Side-chain changes in a minibinder against an Imm-5-like domain-containing protein

An arginine, with a histidine and a tyrosine nearby, marks the polar center of the site on this Imm-5-like domain-containing protein. The site is mostly helical and rich in histidine and arginine. All structures here are models, and every effect on binding is a prediction drawn from them.

Target: MDEITFELSTNTKQRDLLRWAMDCAYHVLTFYEEEYPNDKRPRAAIEAGGKWLNNEITVSEARSLAFKAHAAAREAKNEQAIFVARSAGHTAATVHVKTHAVHAANYALRVFDYSEKEKEKERIWQYERLLKIIKKTID

Starting binder, 72 residues: MSPELERALRALGGNEASFRAALRELVRALKRARSAAERHRILLRFFDEVDRTGDDPERFYDEIDRLAREAQ

A model of the two together, with the target as the first chain:
């Protein structure tokens, strides 16, 4: 990710970073589910963020789902699916430690390593998404 | 990034001794860091290398996350 987005994220609260990580991982989730349509571990990890925000699960439960997404990454055969699964795992881990959100965003960007043009579009989308989340919280 | 932490990360081999050596260097690097941004870069580098090993580091994620939370 670029320096502007990184600096903005370091000054962003954990709950907003979690919302951002969820958006980043969900945005690329189809790259996993097209390859592994019957494996919902990455999706469940992203959804754990929303459940925790709604007080539906504990930090411990969210971390368990994070580890299942990382297991999916170790099992996956192609790099895009690996990166999606890692992005999802780090999204769920953001409930405990906000630094994971940056990792979730970076892994989502790596899905587009095949094209600098598509990667730049995703980088801009991630930046604009973070701004939108922060602006909504201030308002 | 400290040269000591970089060496310890390159030496990660899926065994407890190499992981504990990397953790010791992480603690030292986090203590020397002078900003939240610097601590974030150190932690990002550390997590990236743990993910790269291909081993199952789940039993150590709790320790890493405790150190990261203390550094925030």
């Amino acid at each position: 990710m670029d320096e502007i987005t990184f600096e903005l994220s370091t000054n962003t609260k954990q709950r907003d970073l979690l919302r951002w990580a969820m958006d980043c991982a969900y945005h690329v989730l189809t790259f996993y589910e097209e390859e592994y349509p019957n494996d919902k571990r990455p999706r469940a990890a992203i959804e754990a963020g929303g459940k925790w925000l709604n007080n539906e699960i504990t930090v411990s439960e969210a971390r368990s789902l994070a580890f299942k997404a990382h297991a999916a990454a170790r099992e996956a055969k192609n790099e895009q699916a690996i990166f999606v699964a890692r992005s999802a795992g780090h999204t769920a881990a953001t409930v405990h430690v906000k630094t994971h959100a940056v990792h979730a965003a970076n892994y989502a960007l790596r899905v587009f390593d095949y094209s600098e043009k598509e990667k730049e579009k995703e980088r801009i989308w991630q930046y604009e998404r973070l701004l939108k989340i922060i602006k909504k919280t201030i308002d | 990034m400290s040269p000591e932490l970089e060496r310890a990360l390159r030496a990660l081999g899926g065994n407890e001794a190499s992981f504990r050596a990397a953790l010791r260097e992480l603690v030292r690097a986090l203590k020397r860091a002078r900003s939240a941004a610097e601590r974030h870069r150190i932690l990002l580098r550390f997590f990236d290398e743990v993910d790269r090993t291909g081993d199952d580091p789940e039993r150590f994620y709790d320790e890493i996350d405790r150190l990261a939370r203390e550094a925030q």

That arginine, target Arg86, meets Asp51 on binder helix 3, while binder helix 4 lies against target Arg63, Phe67 and Val97. Each round alters the parent, the best design so far, and is compared with it.

1. D51T with R69N sharply reduces predicted binding. In the parent, binder Asp51 forms a salt bridge with target Arg86 and hydrogen bonds with His90 and Tyr107, while binder Arg69 bonds to the backbone of target His96. The variant has no reliable pose, perhaps because threonine lacks the charge and asparagine the reach.

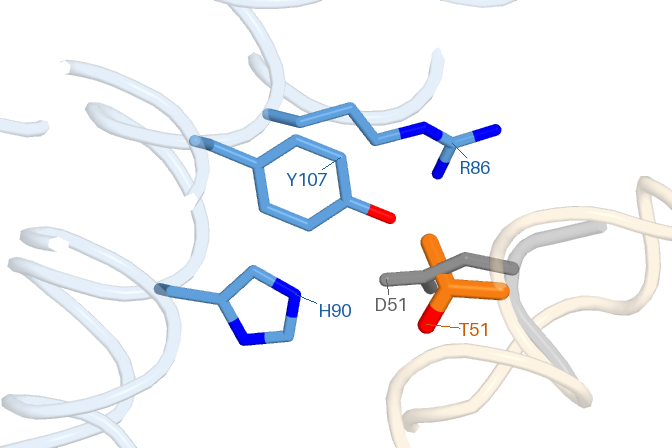
D51T beside target Arg86, His90 and Tyr107, with the old side chain gray, the new one orange and target residues blue. Dashes in these pictures mark polar contacts in a single prediction; the discussion ignores those that don't recur across predictions.

2. H40E with E58Y ranks far worse. Binder His40, on helix 3, had rested on target Phe6 and Thr10, and Glu58, on helix 4, on target Phe67. Glutamate may suit the Phe6 surface poorly, but the variant cannot be placed with confidence.

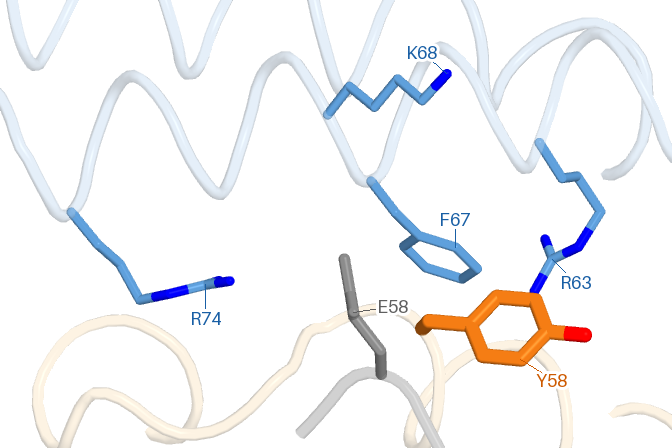
E58Y, overlaid on the parent's pose, near target Arg63, Phe67 and Arg74.

3. The predicted effect of A37S with D51L is negative, and the pose becomes uncertain. Binder Ala37 only grazed the target near Phe6, so the likelier cause is leucine's inability to make the side-chain hydrogen bonds of Asp51.

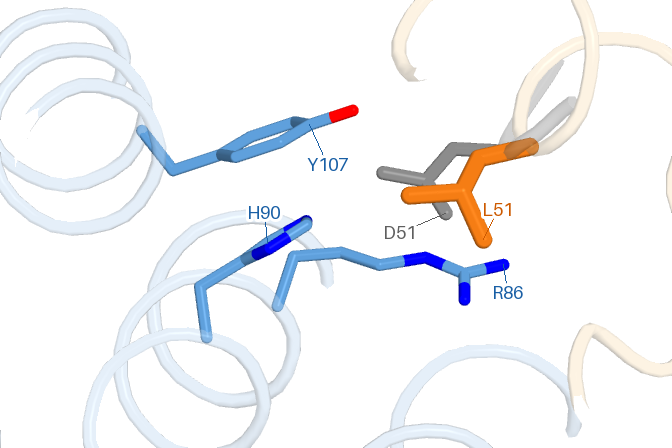
D51L beside target Arg86, His90 and Tyr107.

4. With L44D and D48Q, predicted binding is greatly reduced and no dependable pose emerges. Both sit on binder helix 3, where Leu44 covered target Phe6, Val102 and His103, and Asp48 touched His103. Burying a short acid against this partly nonpolar patch is plausibly costly.

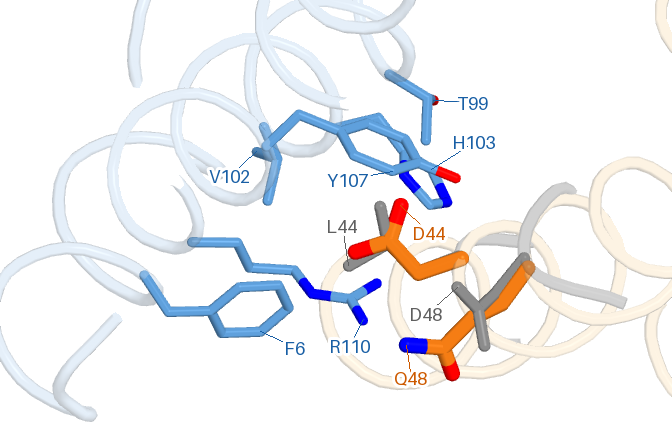
L44D and D48Q, overlaid on the parent's pose, near target Phe6, Val102 and His103.

5. D55P with E58K improves predicted binding, and this variant becomes the parent. Binder Asp55, in the loop between helices 3 and 4, had no lasting target contact, whereas proline brushes target Arg74. Lys58 lies on target Phe67 just as glutamate did. The contacts explain little, though proline may stiffen the loop.

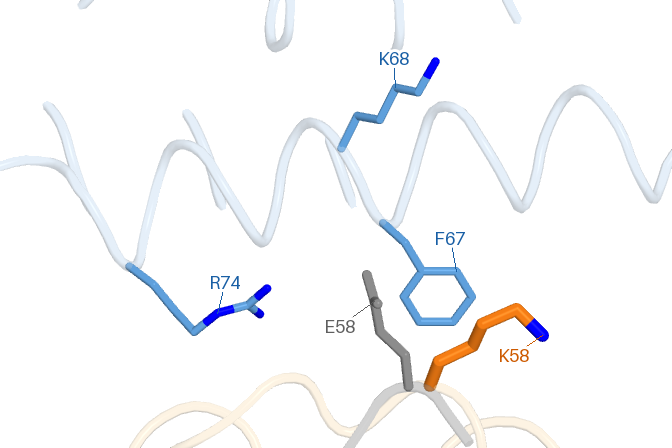
E58K near target Phe67, Lys68 and Arg74.

6. L44R, D48E and P55D together rank far worse, with no trustworthy pose. They replace the binder leucine lying on target Val102 and His103, lengthen an acid just touching target Tyr107 and Arg110, and remove the loop proline. Their separate effects cannot be told apart.

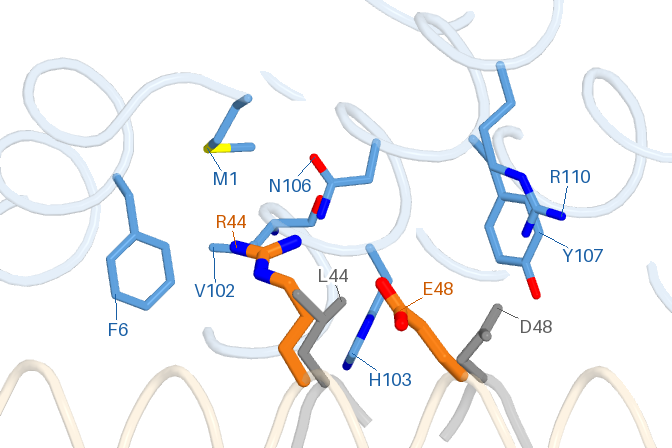
L44R and D48E, overlaid on the parent's pose, near target Val102, His103, Tyr107 and Arg110.

7. Predicted binding is reduced by R69L with Q72N, at the binder's C-terminal end. Leu69 still lies against target His96 and Val97 but cannot make arginine's hydrogen bond to the His96 backbone. The shorter Asn72 loses glutamine's bond to the backbone of target Lys98. Nonpolar contact alone seems a poor substitute here.

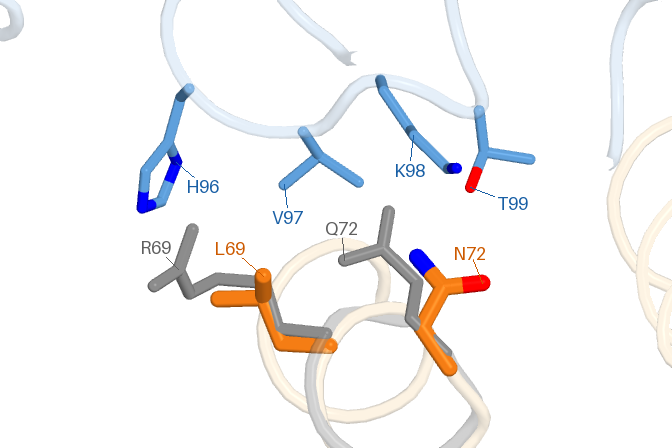
R69L and Q72N beside target His96, Val97 and Lys98.

8. H40Q, P55A and Y61H have a strongly negative predicted effect, leaving the pose unresolved. The binder gives up its histidine on target Phe6, its loop proline, and a helix 4 tyrosine that spanned target Phe67, His90 and His100. The smaller ring of His61 may fill that space less well.

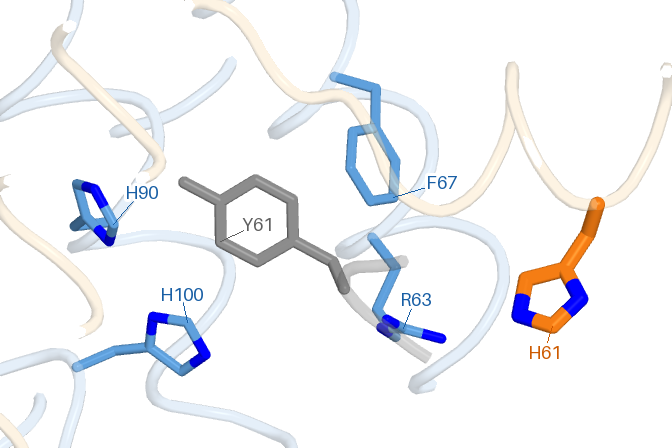
Y61H, overlaid on the parent's pose, near target Phe67, His90 and His100.

9. The combination of H40R, D62S and R69M ranks far worse and yields no convincing pose. Serine cannot keep binder Asp62's salt bridge with target Arg63, methionine cannot replace Arg69's hydrogen bond, and the ring against target Phe6 is gone. Any of these could contribute.

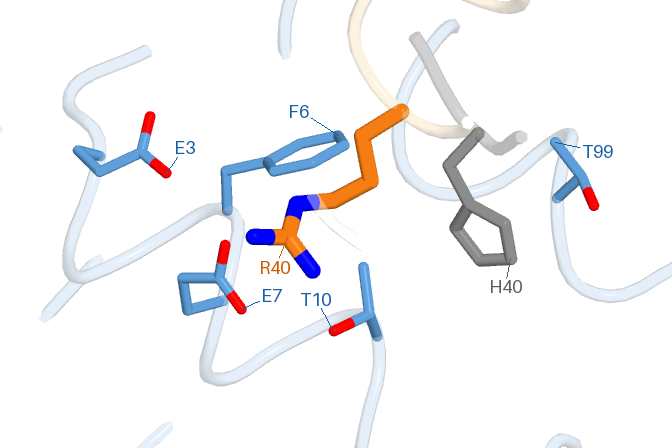
H40R, overlaid on the parent's pose, near target Phe6, Glu7 and Thr10.

10. L44R with G54V greatly reduces predicted binding, and the complex cannot be modeled confidently. Binder Leu44 had covered target Val102 and His103, while Gly54 only skimmed target Arg74. Branched valine may strain a loop that relies on glycine's flexibility, so the arginine need not be responsible.

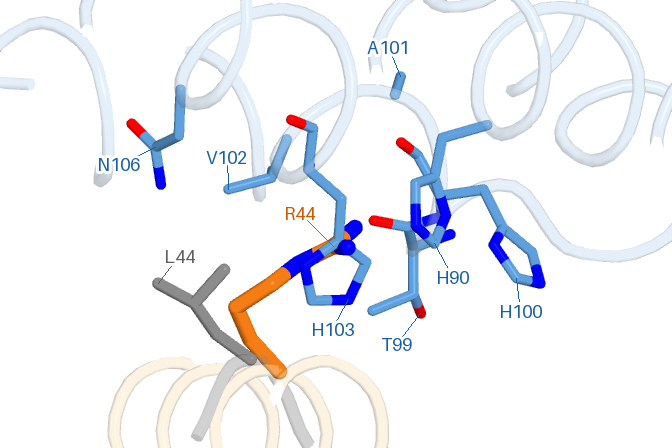
L44R, overlaid on the parent's pose, near target Val102, His103 and Asn106.

11. A37W, D48E and A68S improve predicted binding, and all three are carried forward. Where binder Ala37 hardly reached the target, tryptophan spreads over Asp2, Glu3 and Phe6. Binder Glu48, one carbon longer than aspartate, forms a salt bridge with target Arg110, bonds to Asn106 and lies against Tyr107. Ser68 makes only a glancing contact with target Thr99. Binder Arg41 loses its salt bridge to target Glu3, but the added surface and charge pairing probably outweigh that.

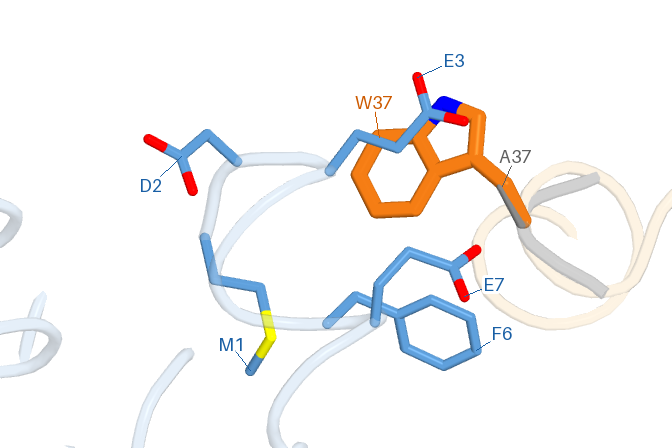
A37W near target Asp2, Glu3 and Phe6, with the old binder overlaid on the new pose.

12. L43V, D51F and R69F rank far worse. Binder Phe51 lies against target His70, Arg86 and His90 but loses the aspartate's salt bridge and hydrogen bonds, which its bulk apparently cannot make up for. Phe69 leaves target Val97, and Val43, like leucine before it, scarcely meets target His103.

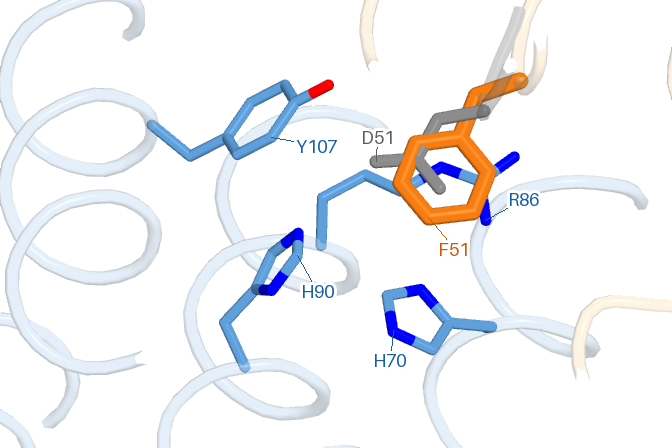
D51F among target His70, Arg86, His90 and Tyr107.

13. Predicted binding is much reduced with H40R and D65N, and no firm pose is found. Binder His40 had been lying on target Phe6 and Val102, and Asp65, on helix 4, had bonded to target His100. Arginine may fit less snugly, and neutral asparagine may be a weaker partner for histidine.

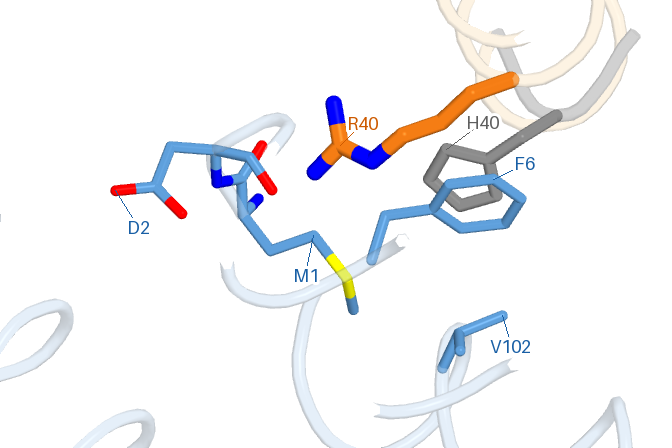
H40R, overlaid on the parent's pose, near target Phe6 and Val102.

14. For D51L with R69H, the predicted effect is large and negative. Binder Leu51 keeps a backbone hydrogen bond to target Arg86 and touches His70, but the salt bridge and the bonds to His90 and Tyr107 disappear. His69 makes only faint contact with target Val97. Both losses may count.

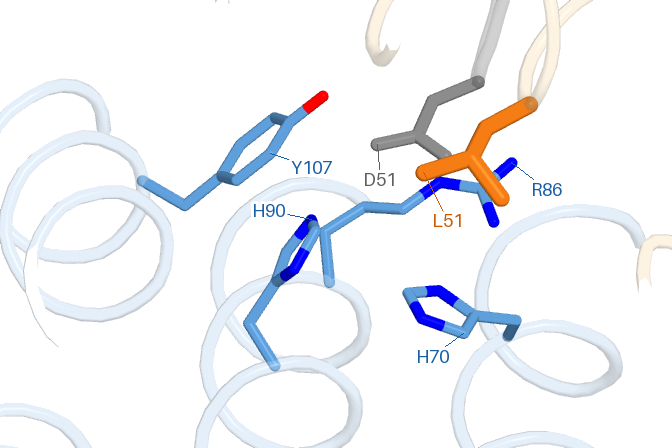
D51L among target His70, Arg86, His90 and Tyr107.

15. D51E, D65L and R69Y rank far worse. Binder Glu51 retains the hydrogen bonds to target His90 and Tyr107 but not the salt bridge with Arg86, hinting that length matters as well as charge. Leu65 stays against target Val97 and His100 without the hydrogen bond, and Tyr69 loses hold of Val97.

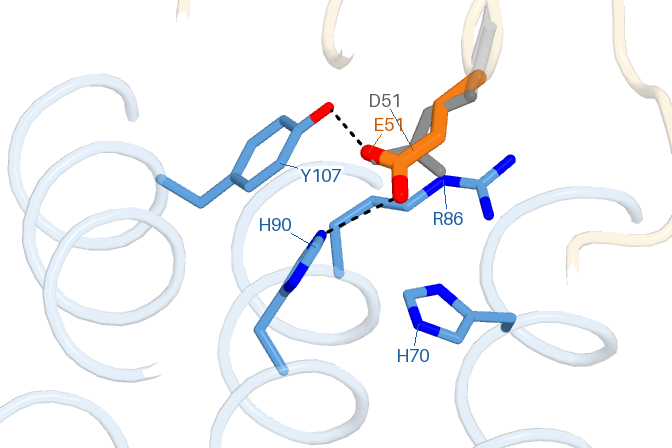
D51E beside target Arg86, His90 and Tyr107.

16. D51N with R69K sharply reduces predicted binding and leaves the pose in doubt. Asparagine keeps aspartate's shape but has no charge to offer target Arg86. Lysine keeps arginine's charge but lacks its flat guanidinium group near target Val97. Even this conservative pair is not tolerated.

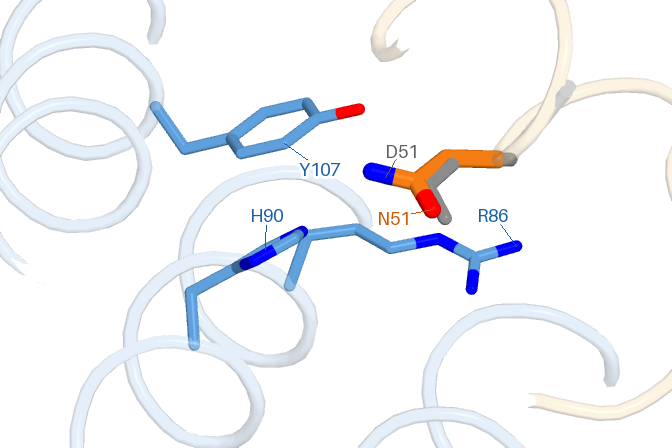
D51N, overlaid on the parent's pose, beside target Arg86, His90 and Tyr107.

17. H40D with F47L ranks far worse, without a credible pose. Two rings leave binder helix 3: His40, from target Phe6 and Val102, and Phe47, from target His90, His100 and His103. The smaller replacements probably cover these surfaces less well.

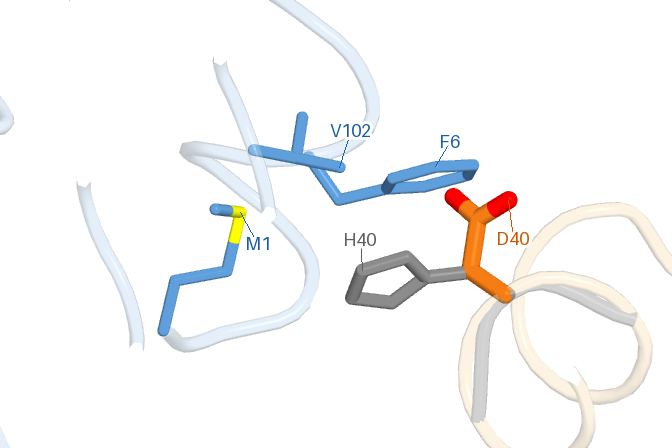
H40D, overlaid on the parent's pose, near target Met1, Phe6 and Val102.

18. L44R with D56V improves predicted binding, and both are kept. Binder Arg44 stays against target Asn106 but leaves His103, and loop residue Val56 gives up aspartate's salt bridge with target Arg74. Meanwhile binder His40 gains a hydrogen bond to Asn106 and Pro55 settles onto Arg74, although Lys58 approaches the like-charged target Arg63. These contacts do not clearly explain the gain. L44R ranked far worse with other partners and an earlier parent in rounds 6 and 10, so its effect may depend on context.

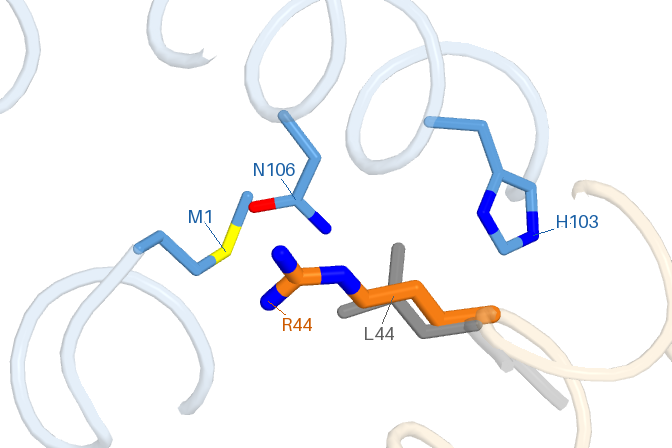
L44R near target Met1, His103 and Asn106.

The design from round 18 is the best overall. It carries A37W, L44R, D48E, D55P, D56V, E58K and A68S, ranks far better than the start, and has a confidently modeled interface.

Final binder: MSPELERALRALGGNEASFRAALRELVRALKRARSAWERHRILRRFFEEVDRTGPVPKRFYDEIDRLSREAQ

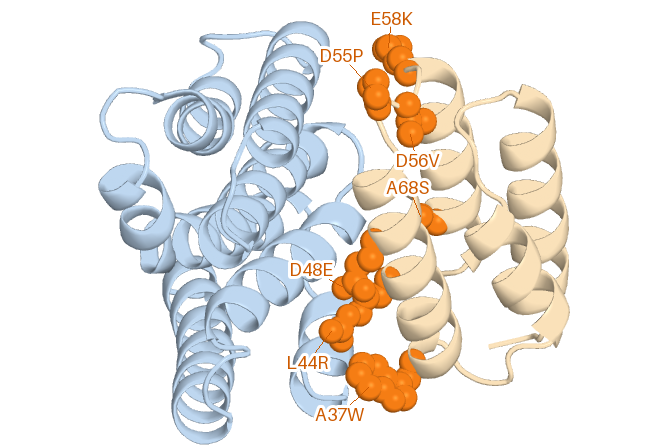
The final complex, with the target pale blue, the binder pale orange and side chains that differ from the start as orange spheres.

No change was tested alone, so the predictions favor a pattern rather than single residues. At its center is binder Asp51, a short acid facing target Arg86, His90 and Tyr107, although its salt bridge is absent from the final model. Along helix 3, the predictions favor Trp37 and His40 over target Phe6, Phe47 among the target's histidines, and Glu48 reaching target Arg110. Position 44 can hold leucine or, in the final setting, arginine.

In the loop, they favor keeping Gly54, with Pro55 against target Arg74. On helix 4, they favor Tyr61 on target Phe67, Asp62 paired with Arg63, Asp65 bonded to His100, and Arg69 reaching the His96 backbone. They argue against shrinking the aromatic side chains, placing acids against the Phe6 patch, or exchanging the polar anchors at 51, 65 and 69 for nonpolar or merely similar residues.